# An antibody Fv against ROS kinase

The starting design is an antibody Fv set against a helix and neighbouring loops of proto-oncogene tyrosine-protein kinase ROS from Rhizoctonia solani. All structures and outcomes here are computed, not measured.

Target: MDQSIRWAAPELLEGREAPTDKGDIYSLGMTILEVLTGSQPYAGIDALTALENIISGKLPERPEKYLPSGSKPADLLWSLLNDCWAYDPQQRPAAAKVQDKLGSLVAKFTQEFSAGV

Starting design: VH: QVQLQQSGPELVRPGVSVKISCKGSGYIITTSAMHWVKQSHAESLEWIGVIFQRYGMMNYNQKFKDKATMTVDISSSTAYLELARLTSEDSAIYYCARRPPYPDEVSYWGQGTLVTVSS VL: DIVMTQTPKFLLVSAGDKVTITCKASQSIGRDVTWYQQKPGQSPKLLIYYASNRAAGVPDRFTGSGYGTDFTFTISTVQAEDLAVYFCQQDFSSPYTFGGGTKVEIK

A model of the two together, with the target as the first chain:
């Protein structure tokens, strides 16, 4: 289905590999991006161009409105998303590592709120 | 070794249609999109369109949407470009081209098909 | 449609000269520029993709640079076999338009 293409890892879209946990990590990164922005990955780009972008390794543009450059938590989250989108599935982090890094980012956000009280 | 082998030259009269073939070998044709390009002379390349048959997707340059029709036959690993109602302005070399999936970093082009529309 | 304005149209140079070719896009296209070489009687050959990445097997005398609207392709030390027409193409948005080409001749 066209609506699932934008979340899919390049090896799945090319038909090179069956679904794997490393493909799921790629899709998790795209889902996190969607939650942050409220928009599908590659918003405003037609489906075929988005498909060719994924297959060629062109990643989504950093959404500066939601992940401003120079914000340490935003920089860390953007770095984690780029790790999830590694073209080579073997270079993508394991699910446990992604969970640990997200948990650390949530803790930093909570700590900043507590400090402001 | 990826190869794109195109059909031979066409010498045709105005008003007829021609169908150019582009047979892919050394890869599975559904793993990437196929692009078509027109070369009217040495310094003129025009993008005609792209077809990604695995997903039933295609984009045409609007200039060619009433002139060109792209199809793919998966069973024969062959892409086709049909040019309708030919005029002298359609005389050109037509290329098929494939963008490889990363990390191959090599673009593959067919050898070109010369279409000559005589008066 | 995004217009790619390529200059110059023609260069006559000596072996060892530096060649510089520019493409200007009618809107920002990030780094979505590809450079092709087409030798006489041959199909186009990919040299540079994503503005600055050399394709496999392309000698390092060929370089590309740029971001946004202004893109440059350079041959640092041109050789006799570099006689060709060079094209830029944007792959940011359909239709994926080409520049007008630059014919490079070696004296």
């Amino acid at each position: 289905m066209d609506q699932s293409i934008r979340w899919a890892a390049p090896e799945l879209l090319e038909g090179r590999e069956a679904p794997t946990d490393k493909g799921d990590i790629y899709s998790l990164g795209m889902t996190i991006l969607e939650v942050l922005t409220g928009s599908q990955p590659y918003a405003g780009i037609d489906a075929l161009t988005a498909l060719e972008n994924i297959i060629s390794g062109k990643l989504p543009e950093r959404p500066e409105k939601y992940l401003p450059s120079g914000s340490k938590p935003a920089d860390l989250l953007w770095s984690l998303l780029n790790d999830c989108w590694a073209y080579d599935p073997q270079q993508r982090p394991a699910a446990a590592k992604v969970q640990d890094k997200l948990g650390s980012l949530v803790a930093k956000f909570t700590q900043e709120f507590s400090a402001g009280v | 070794q990826v190869q794109l082998q195109q059909s031979g030259p066409e010498l045709v009269r105005p008003g007829v249609s021609v169908k150019i073939s582009c047979k892919g070998s050394g890869y599975i044709i559904t793993t990437s999109a196929m692009h078509w390009v027109k070369q009217s002379h040495a310094e003129s390349l025009e993008w005609i369109g792209v077809i990604f048959q695995r997903y039933g997707m295609m984009n045409y340059n609007q200039k060619f949407k009433d002139k060109a029709t792209m199809t793919v036959d998966i069973s024969s690993s062959t892409a086709y470009l049909e040019l309708a109602r030919l005029t002298s302005e359609d005389s050109a070399i037509y290329y098929c081209a494939r963008r490889p999936p990363y990390p191959d970093e090599v673009s593959y082009w067919g050898q070109g098909t010369l279409v000559t529309v005589s008066s | 449609d995004i217009v790619m304005t390529q200059t110059p149209k023609f260069l006559l140079v000596s072996a060892g000269d530096k060649v510089t070719i520019t493409c200007k896009a009618s809107q920002s296209i990030g780094r979505d520029v590809t450079w092709y070489q087409q030798k006489p009687g041959q199909s186009p050959k990919l040299l540079i993709y994503y503005a600055s990445n050399r394709a496999a097997g392309v000698p390092d005398r060929f370089t590309g640079s740029g971001y946004g609207t202004d893109f440059t392709f350079t041959i640092s030390t041109v050789q006799a076999e570099d006689l060709a027409v060079y094209f830029c193409q944007q792959d940011f948005s359909s239709p994926y338009t080409f520049g007008g080409g630059t014919k490079v001749e070696i004296k």

HC and LC mark the binder's heavy and light chains, each numbered sequentially; residues without a prefix are the target's.

HC CDR2 covers a hydrophobic patch formed by L13, L48, L51 and I55. Around it, HC H35 hydrogen-bonds to E52, HC N59 to D46 and LC Y96 to T49. LC D32 and LC D91 form salt bridges with K58, which also lies near the like charge of HC R99. Each trial is compared with the incumbent, the best design so far.

1. HC Y55R/R99N with LC Y96H makes predicted affinity much lower. In the incumbent, HC Y55 rests on I5, L13 and L51 and hydrogen-bonds to the L13 backbone. The variant cannot be placed reliably, so its contacts are unknown and no single swap can be blamed.

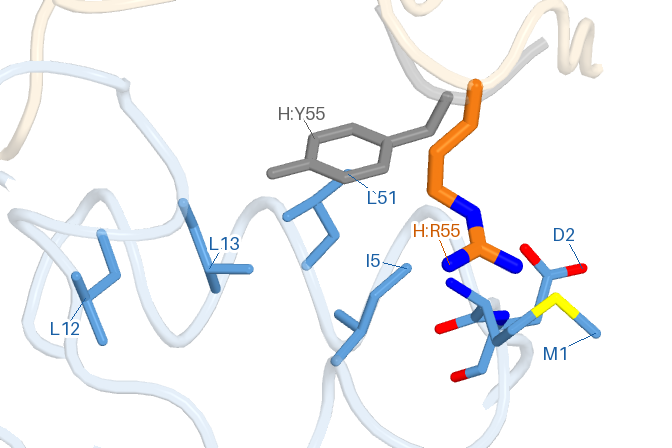
HC Y55R, overlaid on the earlier pose near target I5, L13 and L51, with the old side chain gray, the new one orange and target residues blue. In every panel, a dashed line is a polar contact in that particular model; the text counts only contacts that most of the models share.

2. With LC Y96R, predicted affinity is higher. The arginine in CDR3 preserves the hydrogen bond to T49 and adds a salt bridge with E52, while HC F52 gains contact with L48. A long, flexible side chain may suit this face of the helix better than a ring. This variant becomes the incumbent.

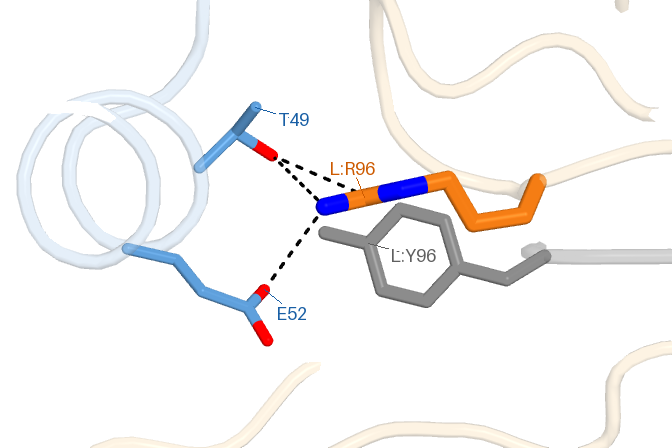
LC Y96R with target T49 and E52.

3. Combining HC M58I/Y102P with LC D91N lowers predicted affinity. HC position 58 only grazes L48 either way, and HC P102 retains the tyrosine's contacts with S56 and Y87 while adding G57. Neutral LC N91 gives up the salt bridge with K58, and HC F52 leaves L48. The lost charge pair is a plausible cause, though it is not tested alone.

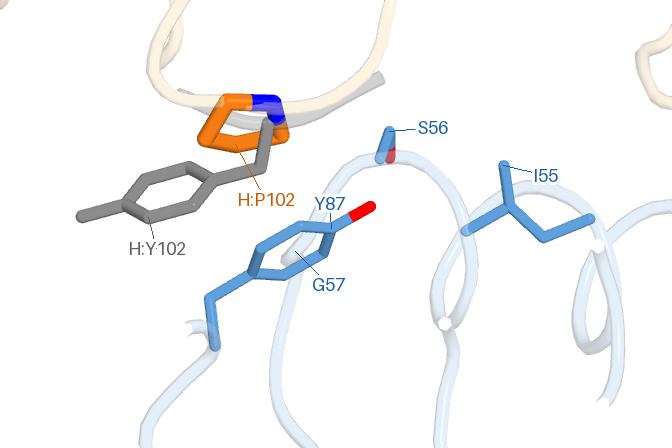
HC Y102P with target I55, S56, G57 and Y87.

4. HC Y55H alone gives much lower predicted affinity. Histidine keeps the bond to the L13 backbone but trades L51 for E14 and I55. HC V50 and HC F52 both lose L48, and new contacts elsewhere do not compensate. The smaller, more polar ring seems to unsettle CDR2 on the leucines.

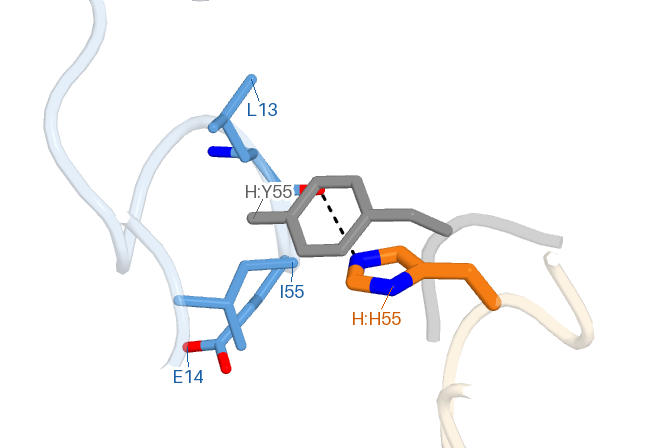
HC Y55H with target L13, E14 and I55, the old binder overlaid on the new pose.

5. Predicted affinity is higher after LC S93T. The serine in CDR3 only brushes D46 and T49, whereas threonine hydrogen-bonds to both the backbone and side chain of D46. Its branched shape may hold the polar groups in a better orientation. HC R54 also shifts its backbone partner from L13 to E14. The swap is carried forward.

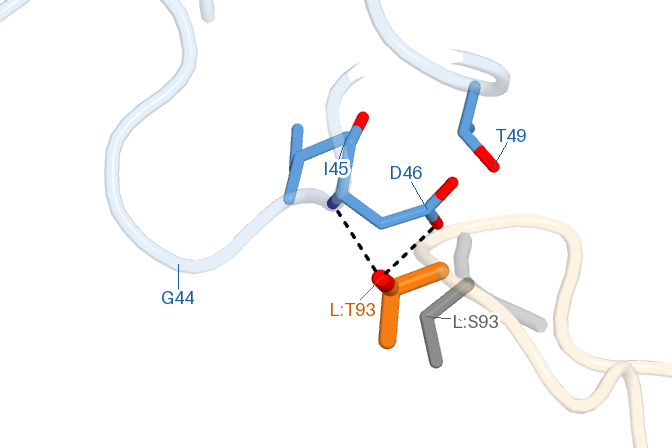
LC S93T with target G44, I45, D46 and T49.

6. On this new incumbent, HC Y55H lowers predicted affinity. The bond to the L13 backbone survives, but the ring no longer lies against L13 or L51. HC V50 also loses L48, and HC M57 loses A47. The hydrogen bond alone appears insufficient without the surrounding nonpolar contact.

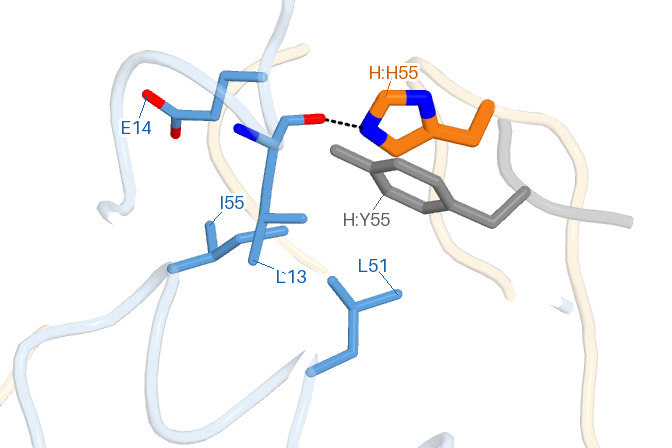
HC Y55H with target L13, E14, L51 and I55.

7. HC R54Y/R99K together with LC R96I leaves predicted affinity much lower. In the incumbent, HC R99 and LC R96 both pair with E52 and hydrogen-bond to N53 and T49, respectively. HC K99 retains only the unfavorable proximity to K58, LC I96 makes no lasting contact, and HC Y54 loses the bond to the E14 backbone. Stripping both positive partners from E52 may be costly, but the swaps cannot be separated.

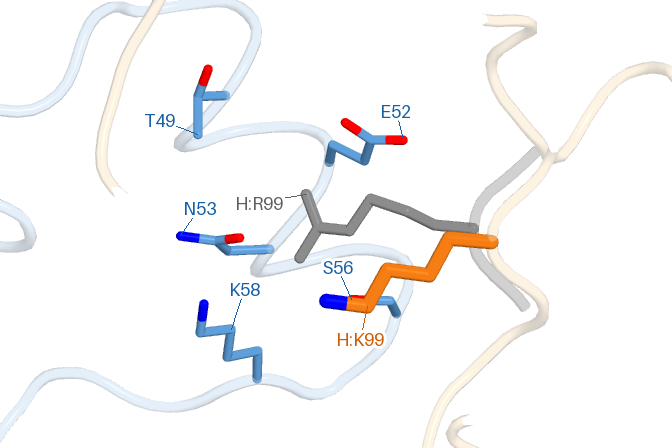
HC R99K with target T49, E52, N53, S56 and K58.

8. HC S32R/P101D/P103R yields higher predicted affinity. Where the CDR1 serine had no stable contact, HC R32 forms a salt bridge with E14 and leans on I55. In CDR3, HC D101 settles against S56, which the proline scarcely reached. HC R103, at a previously idle position, touches S56 and Y87 and makes a backbone-to-backbone hydrogen bond with S56. Removing the prolines may let the loop fit more closely. The swaps share the credit and enter the incumbent together.

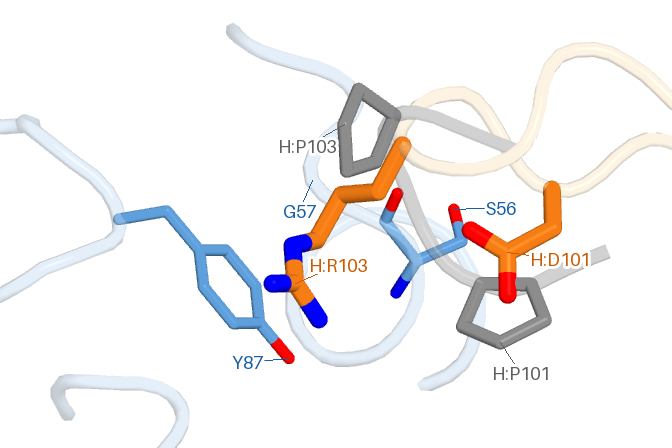
HC P101D/P103R with target S56, G57 and Y87.

9. HC M34I leaves predicted affinity essentially unchanged. Neither hydrophobic side chain at this CDR1 position engages the target, and the incumbent stands.

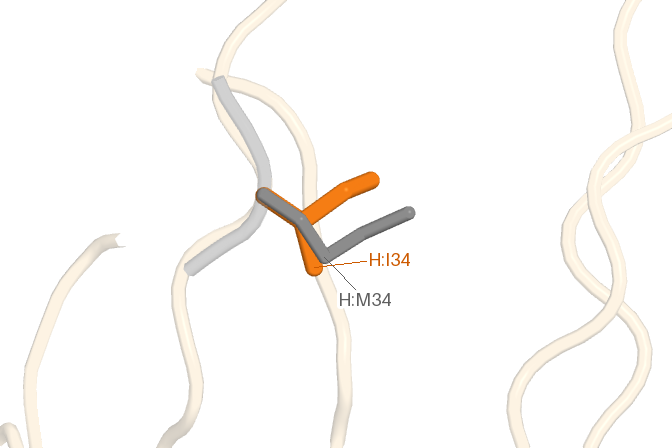
HC M34I, with no target residue close enough to draw.

10. After HC R54E, predicted affinity is about the same. Arginine lies against E14 and bonds to its backbone, while glutamate hardly reaches it. Even a charge reversal is tolerated, suggesting that this contact contributes little. The arginine stays.

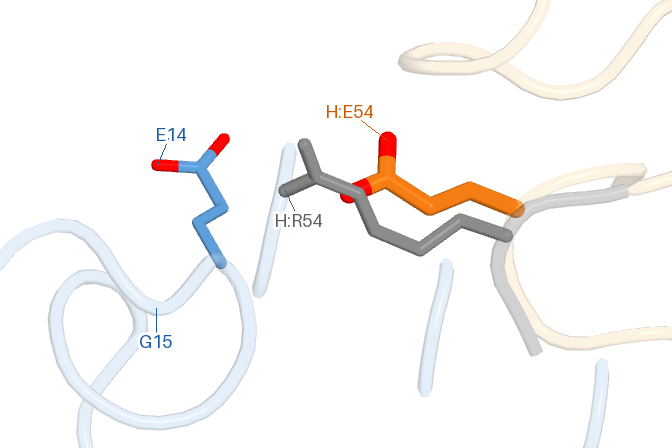
HC R54E with target E14 and G15.

11. HC A33G/F52H/Y55H makes little difference to predicted affinity. HC positions 33 and 52 withdraw from E52, but HC H52 still covers L48 and L51. Unlike in the earlier histidine trials, HC H55 holds both L13 and L51 along with its hydrogen bond. That preserved coverage may explain the tolerance, although both the background and the accompanying swaps differ. The incumbent remains.

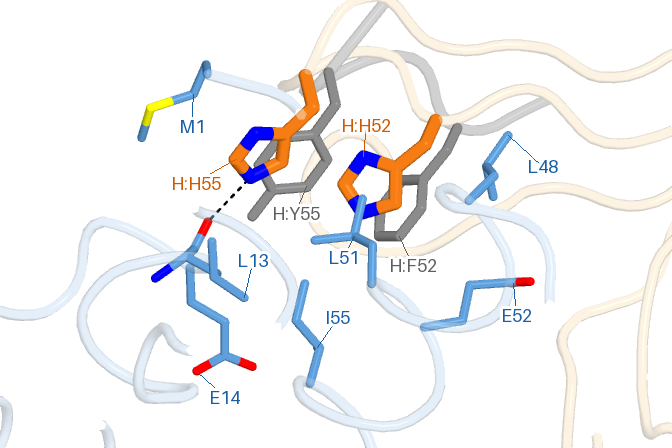
HC F52H/Y55H with target M1, L13, E14, L48, L51, E52 and I55.

12. Predicted affinity holds steady with LC R96M. Methionine gives up the hydrogen bond to T49 and the salt bridge with E52 but still lies against T49, while HC H35 packs against E52. The charge is thus dispensable in this background; length and flexibility may matter more. The swap is not adopted.

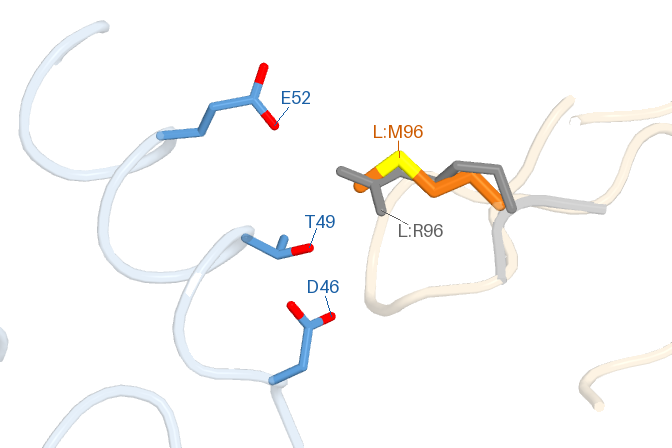
LC R96M with target D46, T49 and E52.

13. HC F52Y brings no appreciable change in predicted affinity. The ring stays on L48 and L51, exchanges E52 for I55, and gains a hydrogen bond to the L13 backbone. HC R99 meanwhile loses its salt bridge with E52. Gains and losses may cancel, and phenylalanine is retained.

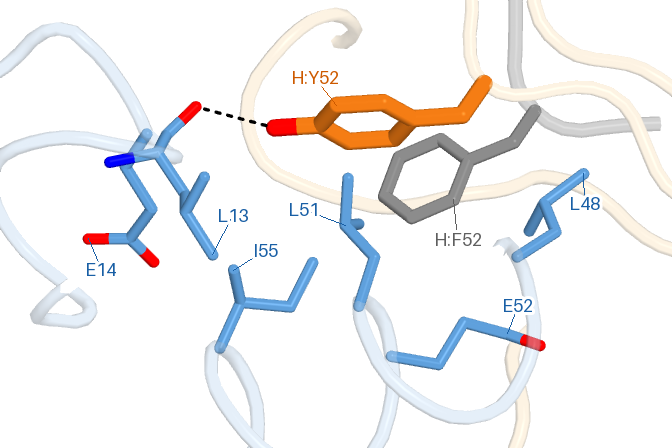
HC F52Y with target L13, E14, L48, L51, E52 and I55.

14. With LC F92L, predicted affinity is similar. The smaller CDR3 side chain loses G44 but keeps I45, so an aromatic ring seems unnecessary against this loop. The incumbent is unchanged.

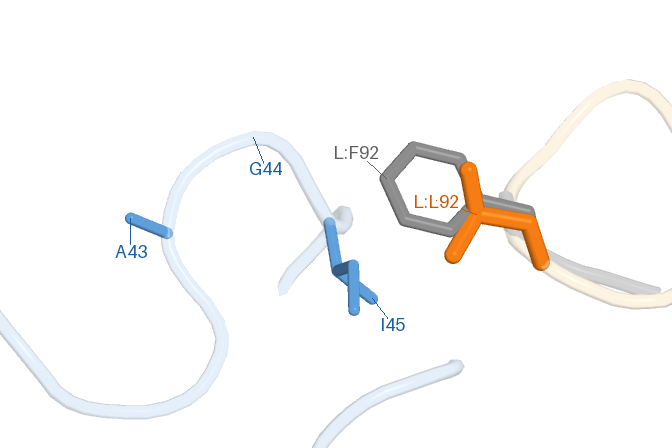
LC F92L with target A43, G44 and I45.

15. HC R103I leaves predicted affinity level with the incumbent's. Isoleucine maintains the backbone bond with S56 and the contact with Y87, while its packing moves from S56 to G57. The position appears not to need a positive charge, and the swap is not kept.

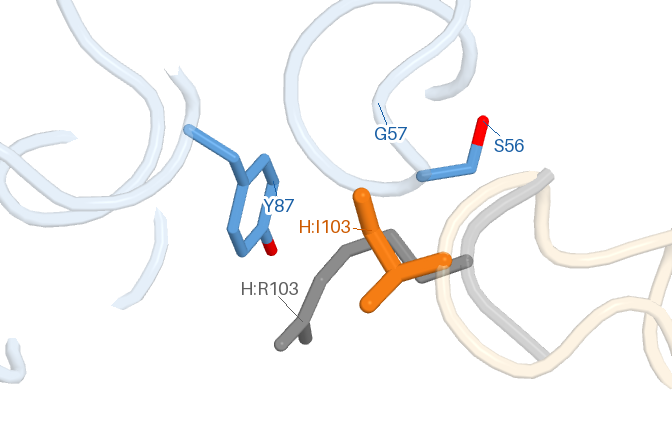
HC R103I with target S56, G57 and Y87.

The best design is the incumbent from trial 8, carrying HC S32R/P101D/P103R and LC S93T/Y96R. Its predicted affinity is much higher than the starting design's, and its interface is modelled with confidence.

Final design: VH: QVQLQQSGPELVRPGVSVKISCKGSGYIITTRAMHWVKQSHAESLEWIGVIFQRYGMMNYNQKFKDKATMTVDISSSTAYLELARLTSEDSAIYYCARRPDYRDEVSYWGQGTLVTVSS VL: DIVMTQTPKFLLVSAGDKVTITCKASQSIGRDVTWYQQKPGQSPKLLIYYASNRAAGVPDRFTGSGYGTDFTFTISTVQAEDLAVYFCQQDFTSPRTFGGGTKVEIK

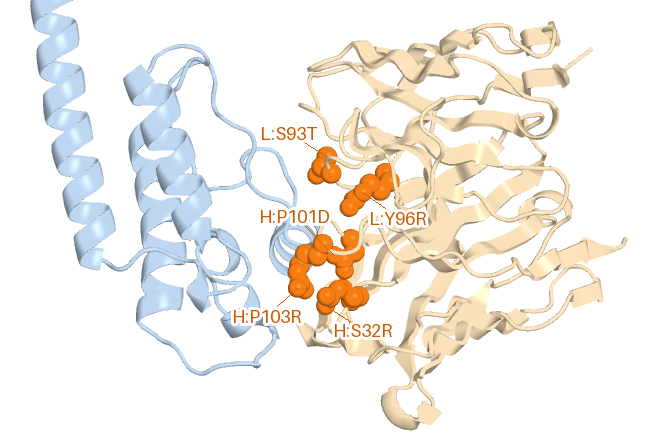
The final complex, with the target pale blue, the binder pale orange and side chains that differ from the start as orange spheres.

The predictions favor a binder that covers L13, L48 and L51, with rings at HC 52 and HC 55, tyrosine being the safer choice at the latter. Around that patch they favor threonine at LC 93 for D46, and a long, flexible arginine or methionine at LC 96 against T49. HC R32 facing E14 and a CDR3 without prolines at HC 101 and HC 103 along S56 are favored as a set. HC 34, HC 54, HC 103 and LC 92 tolerate the alternatives tried. The changes to avoid are histidine alone at HC 55 and, on the less certain evidence of combined swaps, neutralizing LC D91 opposite K58 or removing both arginines beside E52.